Target, an AMIN-like domain-containing protein: MTPQRVPLLASLVVLLAAACTTTDHDGATSAPSTAPAPSATAASTPSPTAVPTTAPAPTSPAPTTGRPPAASDWRVTYGWAVPTAPARVSHAVRVPVTPAPGEPLPVLVDIRIGDHPSEGWTRVTFAFRGPTPGYQVALVDRVDSDGSGDPIDLPGNAYLSVRFDPAQGHLTSGRISFTAPARAVDLPTLRGWAPAGDFEGHLGFGLGLRTTGTPLPVRLGESTRPDGLHVVSVDVRRG

Starting design, a 69-residue minibinder: DFFREHFAGFIGPLDLEYYRKLLEKFPSGDEAAILAEVAGSPRRTRRLRSFLRRFRELRPEYLAERARR

A model of the two together, with the target as the first chain:
């Protein structure tokens, strides 16, 4: 059975891609919207200081080497501020002069979203195999496709551009390298996310936010998971 | 297919789909013709040129595969 052809020129007509794009942002993605992963994993919640109170009897599955667990290896790389000028954090990552196909770059393997209403923010984490890439977060009027320049359909009324360089979000096969939650996010402030581009070490995403018109501060941070993945955290103040 | 075989290691699926559509319209990969059609930023132009440089070496294979359709 030969399936059909999709003769949908009508959708192309709407593009008005002839509408000159003055902004350098990524286009729409047709990435699968099936969000496989549970989205509520707070990757590195700042835990209260674990003072070992009298733990004489129970089995401790985490043997302590005389130090508390590394529950707080997370560190701030950009304090709470509104990133109208891009919030930029640099990391030196060696890239071959001619990158071969494969994974010579940091590879995104996991996106998680965790809400922290008692502390007043929502956290989006990006976990990488390989060294932590450089990254940039900026408040933007819209997020555009890095290839086409067309606006990406994101819910909300305020948008963050999140870029990693050098990094990639695909495997050598061309398949998506990461698991992620659903693109539509049912939280008061963080409304959704979408891929914005993945080209020769430039990996971008958009976050859609709902605000009452007041720009929301962001905080950036880094941690290392016990499995060795390097995590970049993007916290958005709830508003 | 031709694009996954030759480009999937450098370009994620979203961007690859865009370049696939672009070459359907401009199968020779003529940079001047494409740039006249798609206005863009310096960054997007640089990416397009990088893609077309790789494509140029593969053009005969692409055109042969296209002719078999």
């Amino acid at each position: 059975m030969t399936p059909q052809r999709v003769p949908l020129l009508a959708s192309l007509v709407v593009l008005l891609a002839a509408a000159c794009t003055t902004t350098d942002h990524d286009g729409a993605t047709s990435a699968p919207s099936t969000a496989p992963a549970p989205s509520a994993t707070a990757a590195s919640t700042p835990s209260p200081t674990a003072v070992p109170t009298t733990a004489p009897a129970p089995t401790s599955p985490a043997p302590t080497t005389g130090r508390p667990p590394a529950a707080s290896d997370w560190r701030v790389t950009y304090g709470w501020a509104v990133p109208t000028a891009p919030a930029r954090v640099s990391h030196a990552v060696r890239v071959p002069v001619t990158p071969a196909p494969g994974e010579p770059l940091p590879v995104l393997v996991d996106i998680r979203i965790g809400d922290h209403p008692s502390e007043g923010w929502t956290r989006v984490t990006f976990a990488f195999r390989g060294p932590t890439p450089g990254y940039q977060v900026a408040l933007v009027d819209r997020v555009d496709s890095d290839g086409s320049g067309d606006p990406i359909d994101l819910p909300g009324n305020a948008y963050l551009s999140v870029r990693f360089d050098p990094a990639q979000g695909h495997l050598t096969s061309g398949r998506i390298s990461f698991t992620a939650p659903a693109r539509a996010v049912d939280l008061p402030t963080l409304r959704g996310w979408a891929p914005a581009g993945d080209f020769e070490g430039h990996l971008g995403f958009g976050l859609g936010l709902r605000t009452t018109g007041t720009p929301l501060p962001v905080r950036l941070g880094e941690s290392t998971r016990p499995d060795g993945l390097h995590v970049v955290s993007v916290d958005v103040r709830r508003g | 297919d031709f694009f996954r075989e030759h480009f999937a290691g450098f370009i994620g699926p979203l961007d690859l789909e865009y370049y696939r559509k672009l070459l359907e319209k401009f199968p020779s990969g003529d940079e001047a013709a494409i740039l006249a059609e798609v206005a863009g930023s310096p960054r997007r132009t640089r990416r397009l040129r990088s893609f077309l440089r790789r494509f140029r070496e593969l053009r005969p294979e692409y055109l042969a595969e296209r002719a078999r359709r």

The site on the target includes a strand from P195 to F199, the adjoining E200, and loops around D146 to G149 and H170 to I176. The binder meets it with the end of helix 1, the following loop, helix 2 and helix 4. All structures and binding outcomes here are computed predictions, not measurements. Each step mutates the current lead, the best design so far.

Binder F10, in helix 1, shares a backbone hydrogen bond with target E200. What is F to V at position 10 likely to do to binding?

Likely enhance it, and this variant becomes the current lead. The binder shifts, leaving V10 only grazing target H170, F199 and E200. Binder A8 now rests on target S173 and binder G9 bonds to the backbone of T172, although salt bridges to target D146 and E200 disappear. The smaller side chain may let helix 1 settle against the target loop.

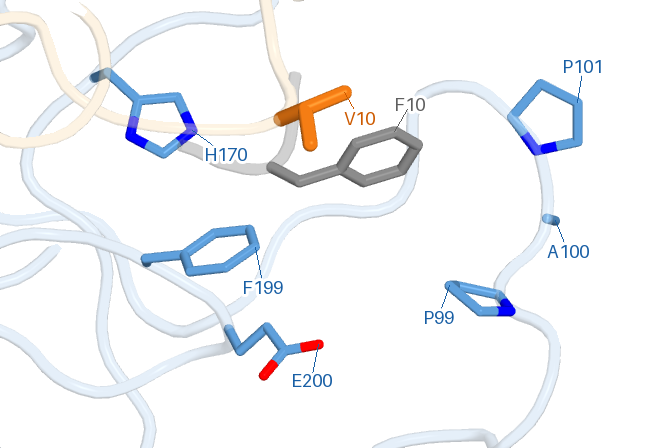
F to V at position 10, with the old side chain gray, the new one orange, and target residues including H170, F199 and E200 blue. In every panel, a dashed line is a polar contact in that particular model; the text goes by what most predictions agree on, which may be fewer bonds.

Binder E65, in helix 4, makes no lasting contact with the target. Would E to A at position 65 make the binder better?

Probably not; it looks worse, so E65 stays. A65 makes no lasting contact either. Elsewhere, contacts with target T172, S173 and A196 are lost while some of the starting ones return. Nothing at the mutated position explains the result.

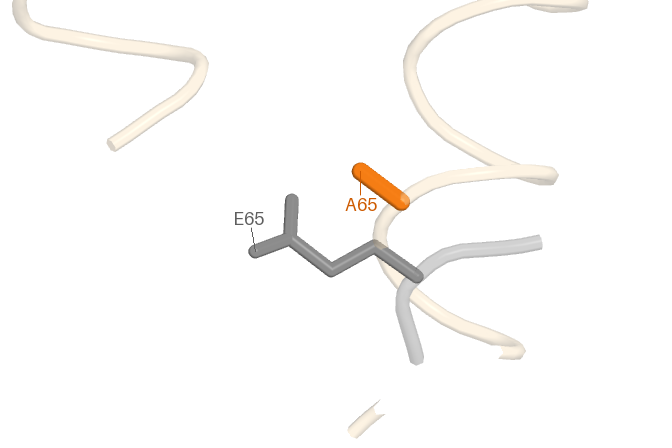
E to A at position 65, with no target residue near enough to draw.

Binder I11 lies against target F199, D15 bonds to the target backbone at G147 and D198, and R44 does so at S145 and D146. Do I to K at position 11, D to R at position 15 and R to Y at position 44 give better affinity than the current lead has?

No, predicted affinity is far poorer, and the step is dropped. The binder cannot be placed reliably. Putting a charge beside F199 or reversing the one at position 15 could be costly, but the effects cannot be separated.

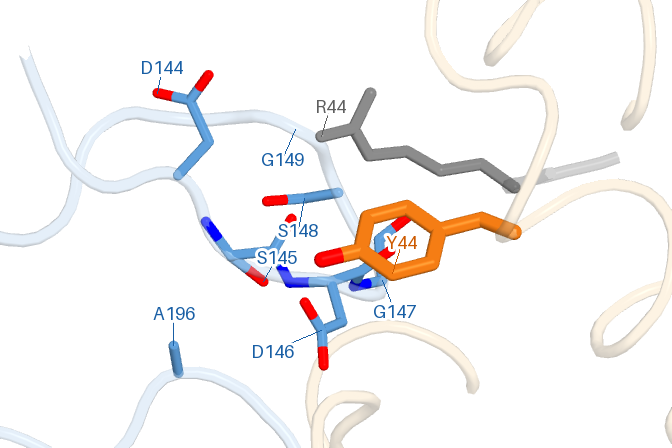
R to Y at position 44, beside target D144 to G149.

Binder R47, in helix 4, leans on target D146 and F199. Is R to K at position 47 harmful or helpful?

Harmful, the prediction suggests, so arginine stays. K47 still touches F199, forms a salt bridge with D146 and hydrogen-bonds to target H202. These seemingly favorable contacts do not account for the decline.

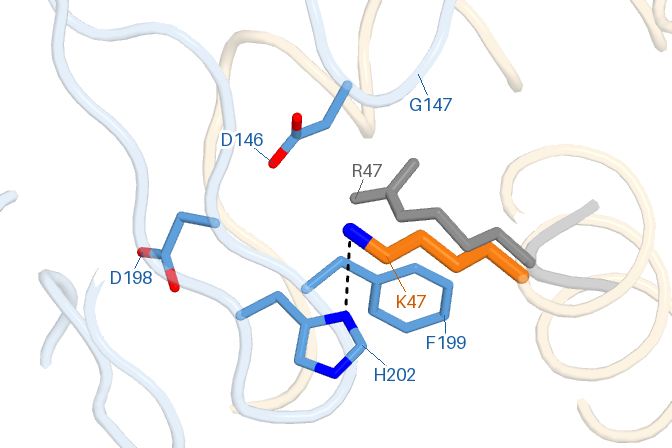
R to K at position 47, near target D146, F199 and H202.

Binder V10 skims the target, L14 rests on target A196, and D15 bonds to the target backbone. Following V to F at position 10, L to V at position 14 and D to E at position 15, how does the binder compare with the current lead?

It is predicted to bind far worse, with no dependable placement, and is set aside. F10 was compatible with binding in the starting model, so the shorter side chain at 14 or the longer acid at 15 may contribute.

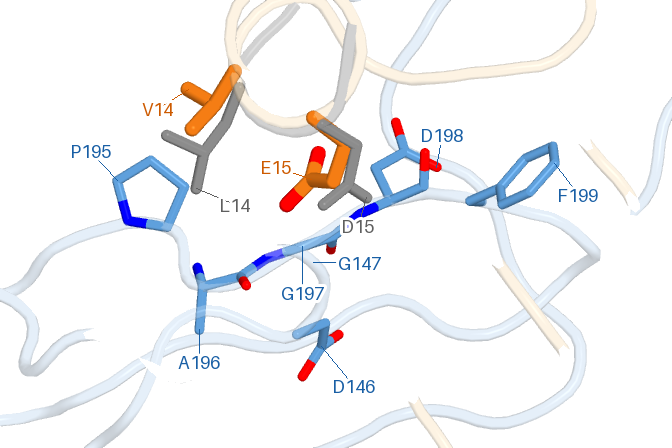
L to V at position 14 and D to E at position 15, near target G147 and P195 to F199.

Binder D15, in helix 2, touches target G197 and hydrogen-bonds to the backbone of G147 and D198. How would D to L at position 15 change engagement with the target?

It greatly weakens modelled engagement, so D15 stays. No trustworthy arrangement of the complex emerges. Leucine branches much as aspartate does but cannot accept hydrogen bonds through its side chain, suggesting that those bonds anchor the binder.

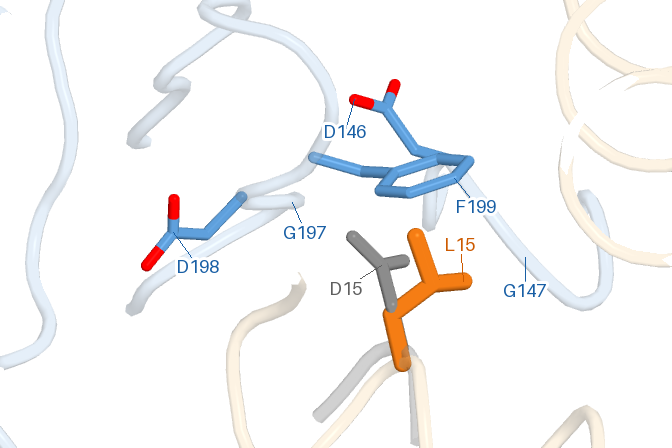
D to L at position 15, near target G147, G197 and D198.

Binder V10 brushes target H170, F199 and E200, L14 meets A196, and R47 meets D146 and F199. What are V to L at position 10, L to K at position 14 and R to L at position 47 likely to do to binding?

Likely diminish it sharply, and none is kept. The complex is too uncertain to read new contacts from, so no single mutation can be blamed.

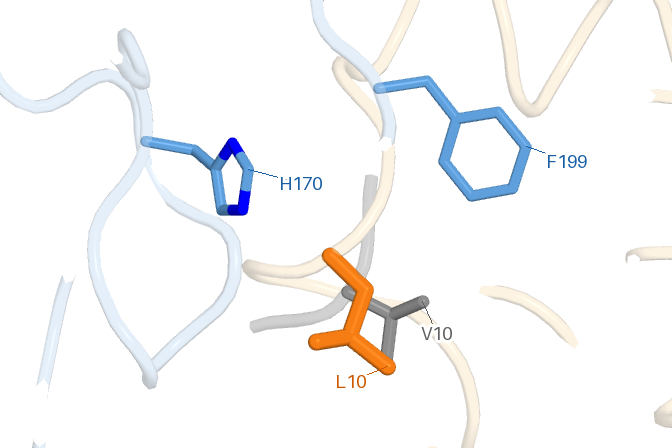
V to L at position 10, beside target H170 and F199.

Binder Y19, in helix 2, sits against target F199. Would Y to S at position 19 make the binder better?

Probably not; it looks far worse, and tyrosine stays. The binder has no well-defined position on the target. Small, polar serine presumably cannot replace the broad surface that an aromatic ring offers F199.

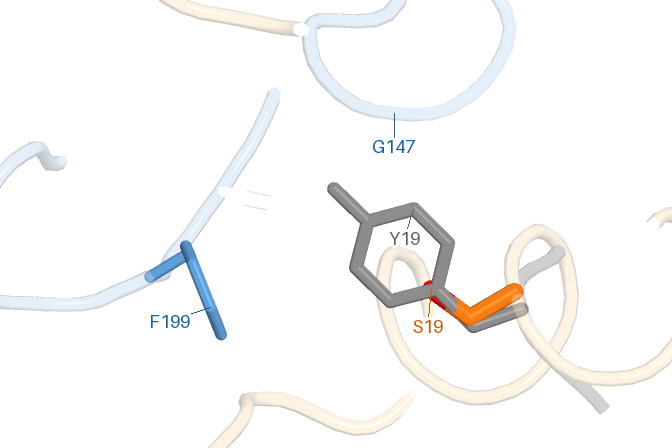
Y to S at position 19, with target G147 and F199.

Binder I11 reaches target F199 from the loop after helix 1. Does I to M at position 11 give better affinity than the current lead has?

Yes, better predicted affinity, making this the current lead. M11 keeps the F199 contact, and binder V10 and S50 now press on that ring too. Binder R44 gains a bond to the backbone of target S148, while A8 eases off target S173. Flexible, unbranched methionine may let its neighbors fit more closely around F199.

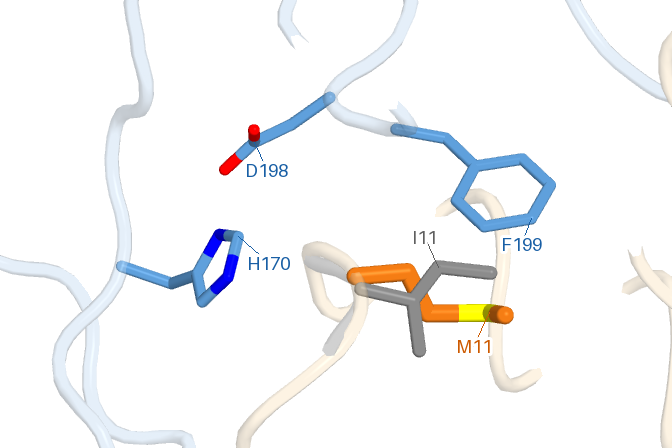
I to M at position 11, near target H170, D198 and F199.

Binder A8, in helix 1, only skims the target loop from H170 to G174. Is A to G at position 8 harmful or helpful?

Neither, apparently: predicted binding is about the same, and the current lead stands. G8 skims the same residues, so the methyl group seems to add little.

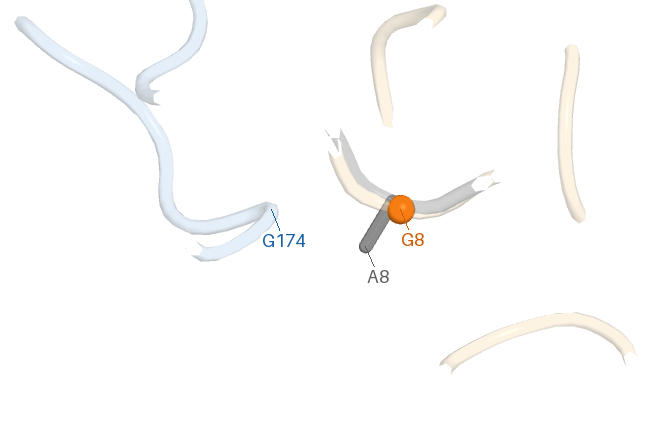
A to G at position 8, beside target G174.

Binder G12 shares a backbone hydrogen bond with target D198, Y19 touches F199, and R44 lies along G147 to G149. Following G to N at position 12, Y to Q at position 19 and R to K at position 44, how does binding compare with the current lead's?

It is computed to be far worse, without a credible bound arrangement, and the step is discarded. Losing the ring at 19 echoes the earlier serine result, though either other mutation could add to the damage.

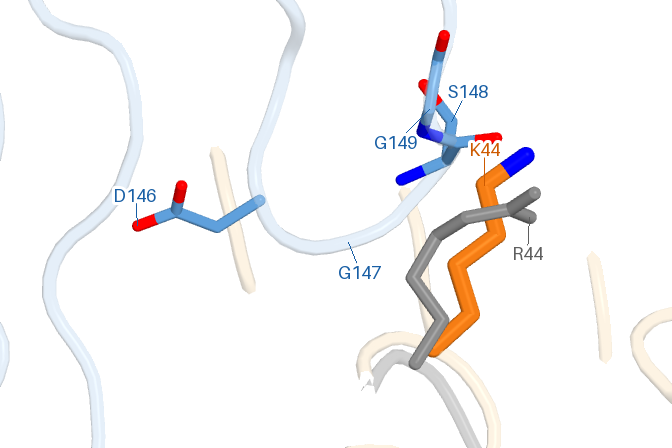
R to K at position 44, near target D146 to G149.

Binder R44, in helix 4, covers target G147 to G149 and bonds to the backbone of S148. How would R to F at position 44 change engagement?

It is expected to weaken engagement greatly, so arginine stays. F44 touches only G147, the binder shifts, and its L14 moves from target A196 to P195. A phenyl ring has no hydrogen-bond donor, which probably suits the exposed backbone of this glycine-rich loop poorly.

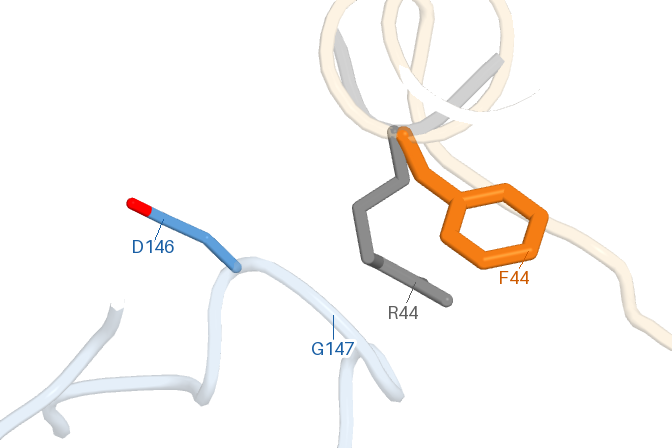
R to F at position 44, beside target D146 and G147.

Binder R54, in helix 4, has only glancing contact with target F199 and E200. What is R to N at position 54 likely to do to binding?

Likely diminish it, and the mutation is not kept. N54 grazes only E200, the binder moves, and its S50 comes off F199. Asparagine may be too short for this edge of the site, though such faint contacts are weak evidence.

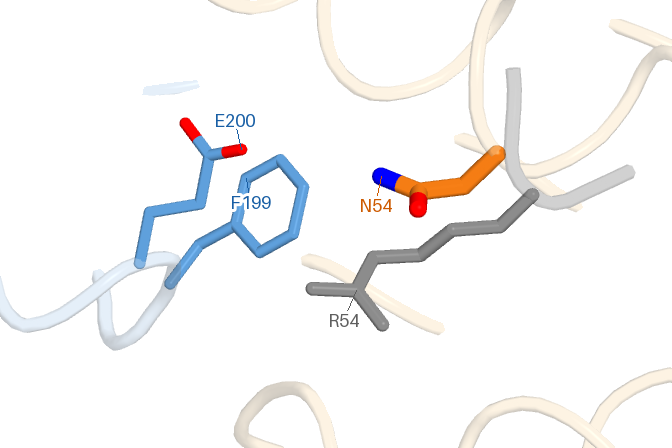
R to N at position 54, near target F199 and E200.

Binder R44 still spans target G147 to G149, bonding to the S148 backbone. Would R to K at position 44, on its own, make the binder better?

Probably not; it looks worse, and the current lead holds. K44 keeps the bond and contact with S148 but loses G147 and G149. Positive charge seems insufficient, perhaps because arginine's flat guanidinium group covers more of the loop.

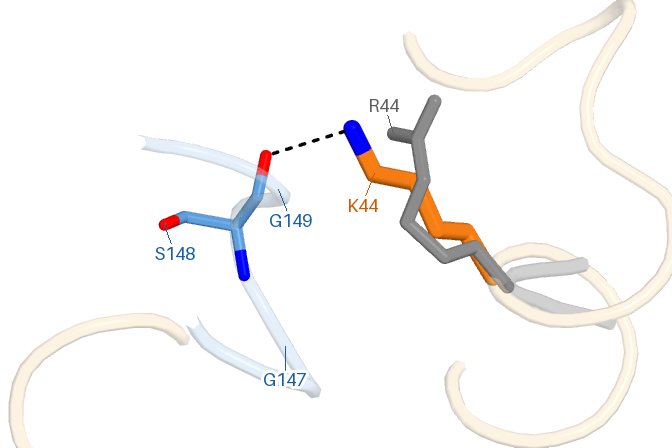
R to K at position 44, with target G147, S148 and G149.

Binder Y18 rests on target G147 and S148, R44 on the same loop, and R47 on D146 and F199. Do Y to F at position 18, R to Q at position 44 and R to I at position 47 improve on the current lead's affinity?

No, predicted affinity is poorer, and all are dropped. F18 and I47 preserve the old contacts, with I47 adding target H202. Q44 instead touches target D146 and bonds to the S145 backbone. Binder R43 gains a salt bridge to D146, while S50 leaves F199. Reduced coverage of the loop may matter, but this step does not isolate it.

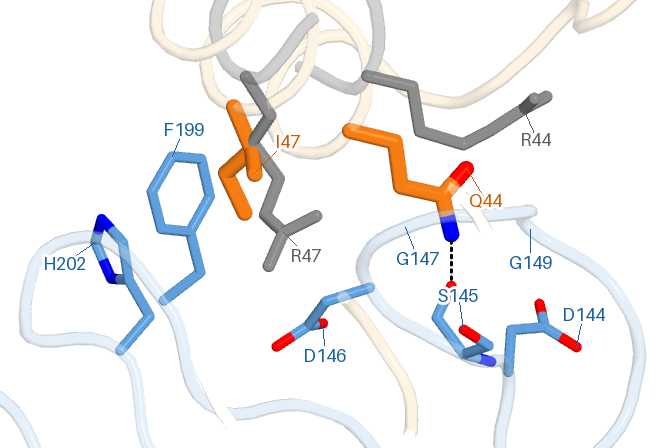
R to Q at position 44 and R to I at position 47, near target S145, D146, F199 and H202.

Binder S28, in a loop, has no persistent target contact, F51 lies on target F199, and R54 grazes F199 and E200. Are S to N at position 28, F to M at position 51 and R to Q at position 54 together harmful or helpful?

Helpful, by the prediction, and all pass into the current lead. Each new residue has much the same contacts as its predecessor. The binder shifts, its S50 comes off F199, and its R43 nears the like-charged target R163, none of which explains a gain. Methionine might mold better to F199, but the credit belongs to the combination.

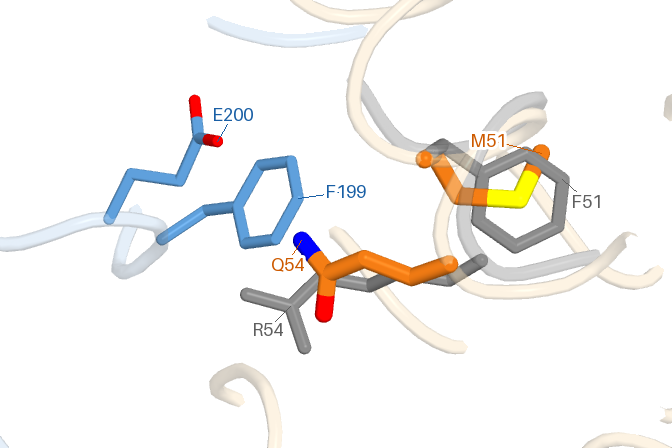
F to M at position 51 and R to Q at position 54, beside target F199 and E200.

Binder M11 and Y19 both press on target F199, while Q54 brushes F199 and E200. Following M to H at position 11, Y to R at position 19 and Q to Y at position 54, how does the binder compare with the current lead?

It is predicted to bind far worse and is set aside. Its placement is unresolved. More polar side chains at 11 and 19 plausibly spoil the hydrophobic surroundings of F199, although the bulky tyrosine at 54 could also contribute.

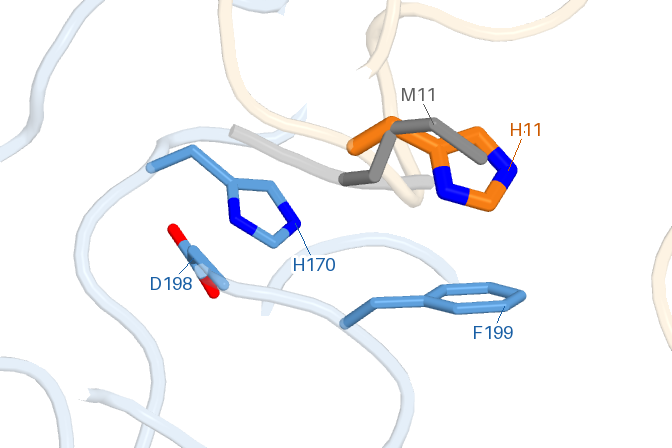
M to H at position 11, near target H170, D198 and F199.

Binder G12, in the loop before helix 2, bonds backbone to backbone with target D198. How would G to A at position 12 change engagement?

It severely weakens predicted engagement, so glycine stays. No convincing complex forms in the model. There may be no room for a methyl group so near the target strand, or the loop may need backbone angles that favor glycine.

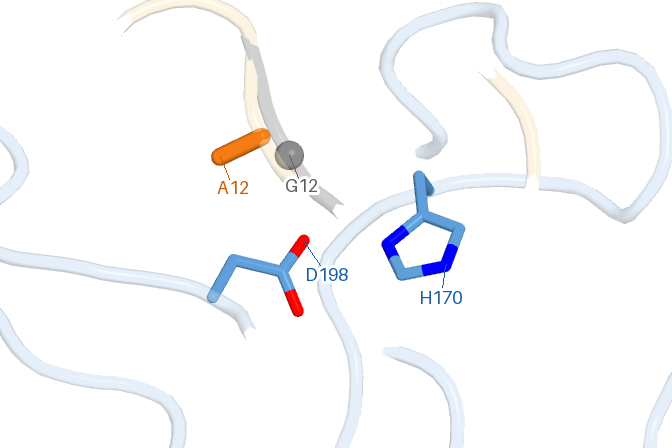
G to A at position 12, beside target H170 and D198.

Which design comes out best?

It carries F to V at position 10, I to M at position 11, S to N at position 28, F to M at position 51 and R to Q at position 54. It is predicted to bind far better than the starting design, and its interface is modelled with confidence.

Its sequence: DFFREHFAGVMGPLDLEYYRKLLEKFPNGDEAAILAEVAGSPRRTRRLRSMLRQFRELRPEYLAERARR

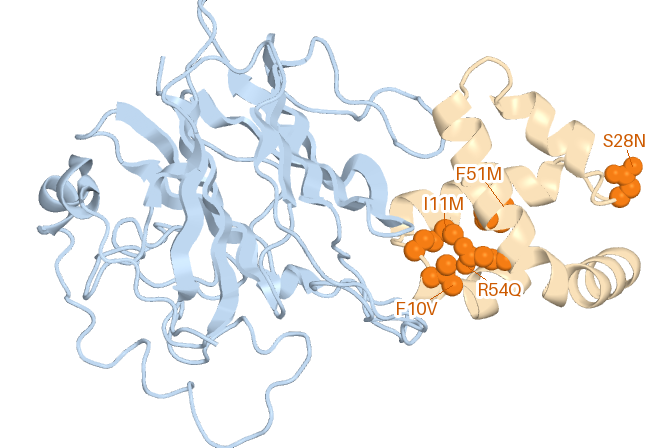
The final complex, with the target pale blue, the binder pale orange, and side chains that differ from the start as orange spheres.

What does this target want from a binder?

The predictions favor a largely hydrophobic cradle for target F199, made of binder V10, M11, Y19 and M51, with R47 alongside. Valine is preferred to phenylalanine at 10, methionine to isoleucine at 11, and arginine to lysine at 47. M51 is supported only in company with N28 and Q54.

They also favor close partners for the target's backbone: glycine at 12 and aspartate at 15 against D198, and arginine at 44 along G147 to G149. Binder G9, P13, L14, Y18 and S50 add further contacts, though none is mutated alone, and position 8 accepts alanine or glycine.

The changes they most disfavor are adding a side chain at 12, putting a hydrophobic residue in place of D15 or R44, and losing the ring at 19. Even lysine for arginine at 44 or 47 lowers predicted binding, so neither a conserved charge nor an extra salt bridge assures a better design.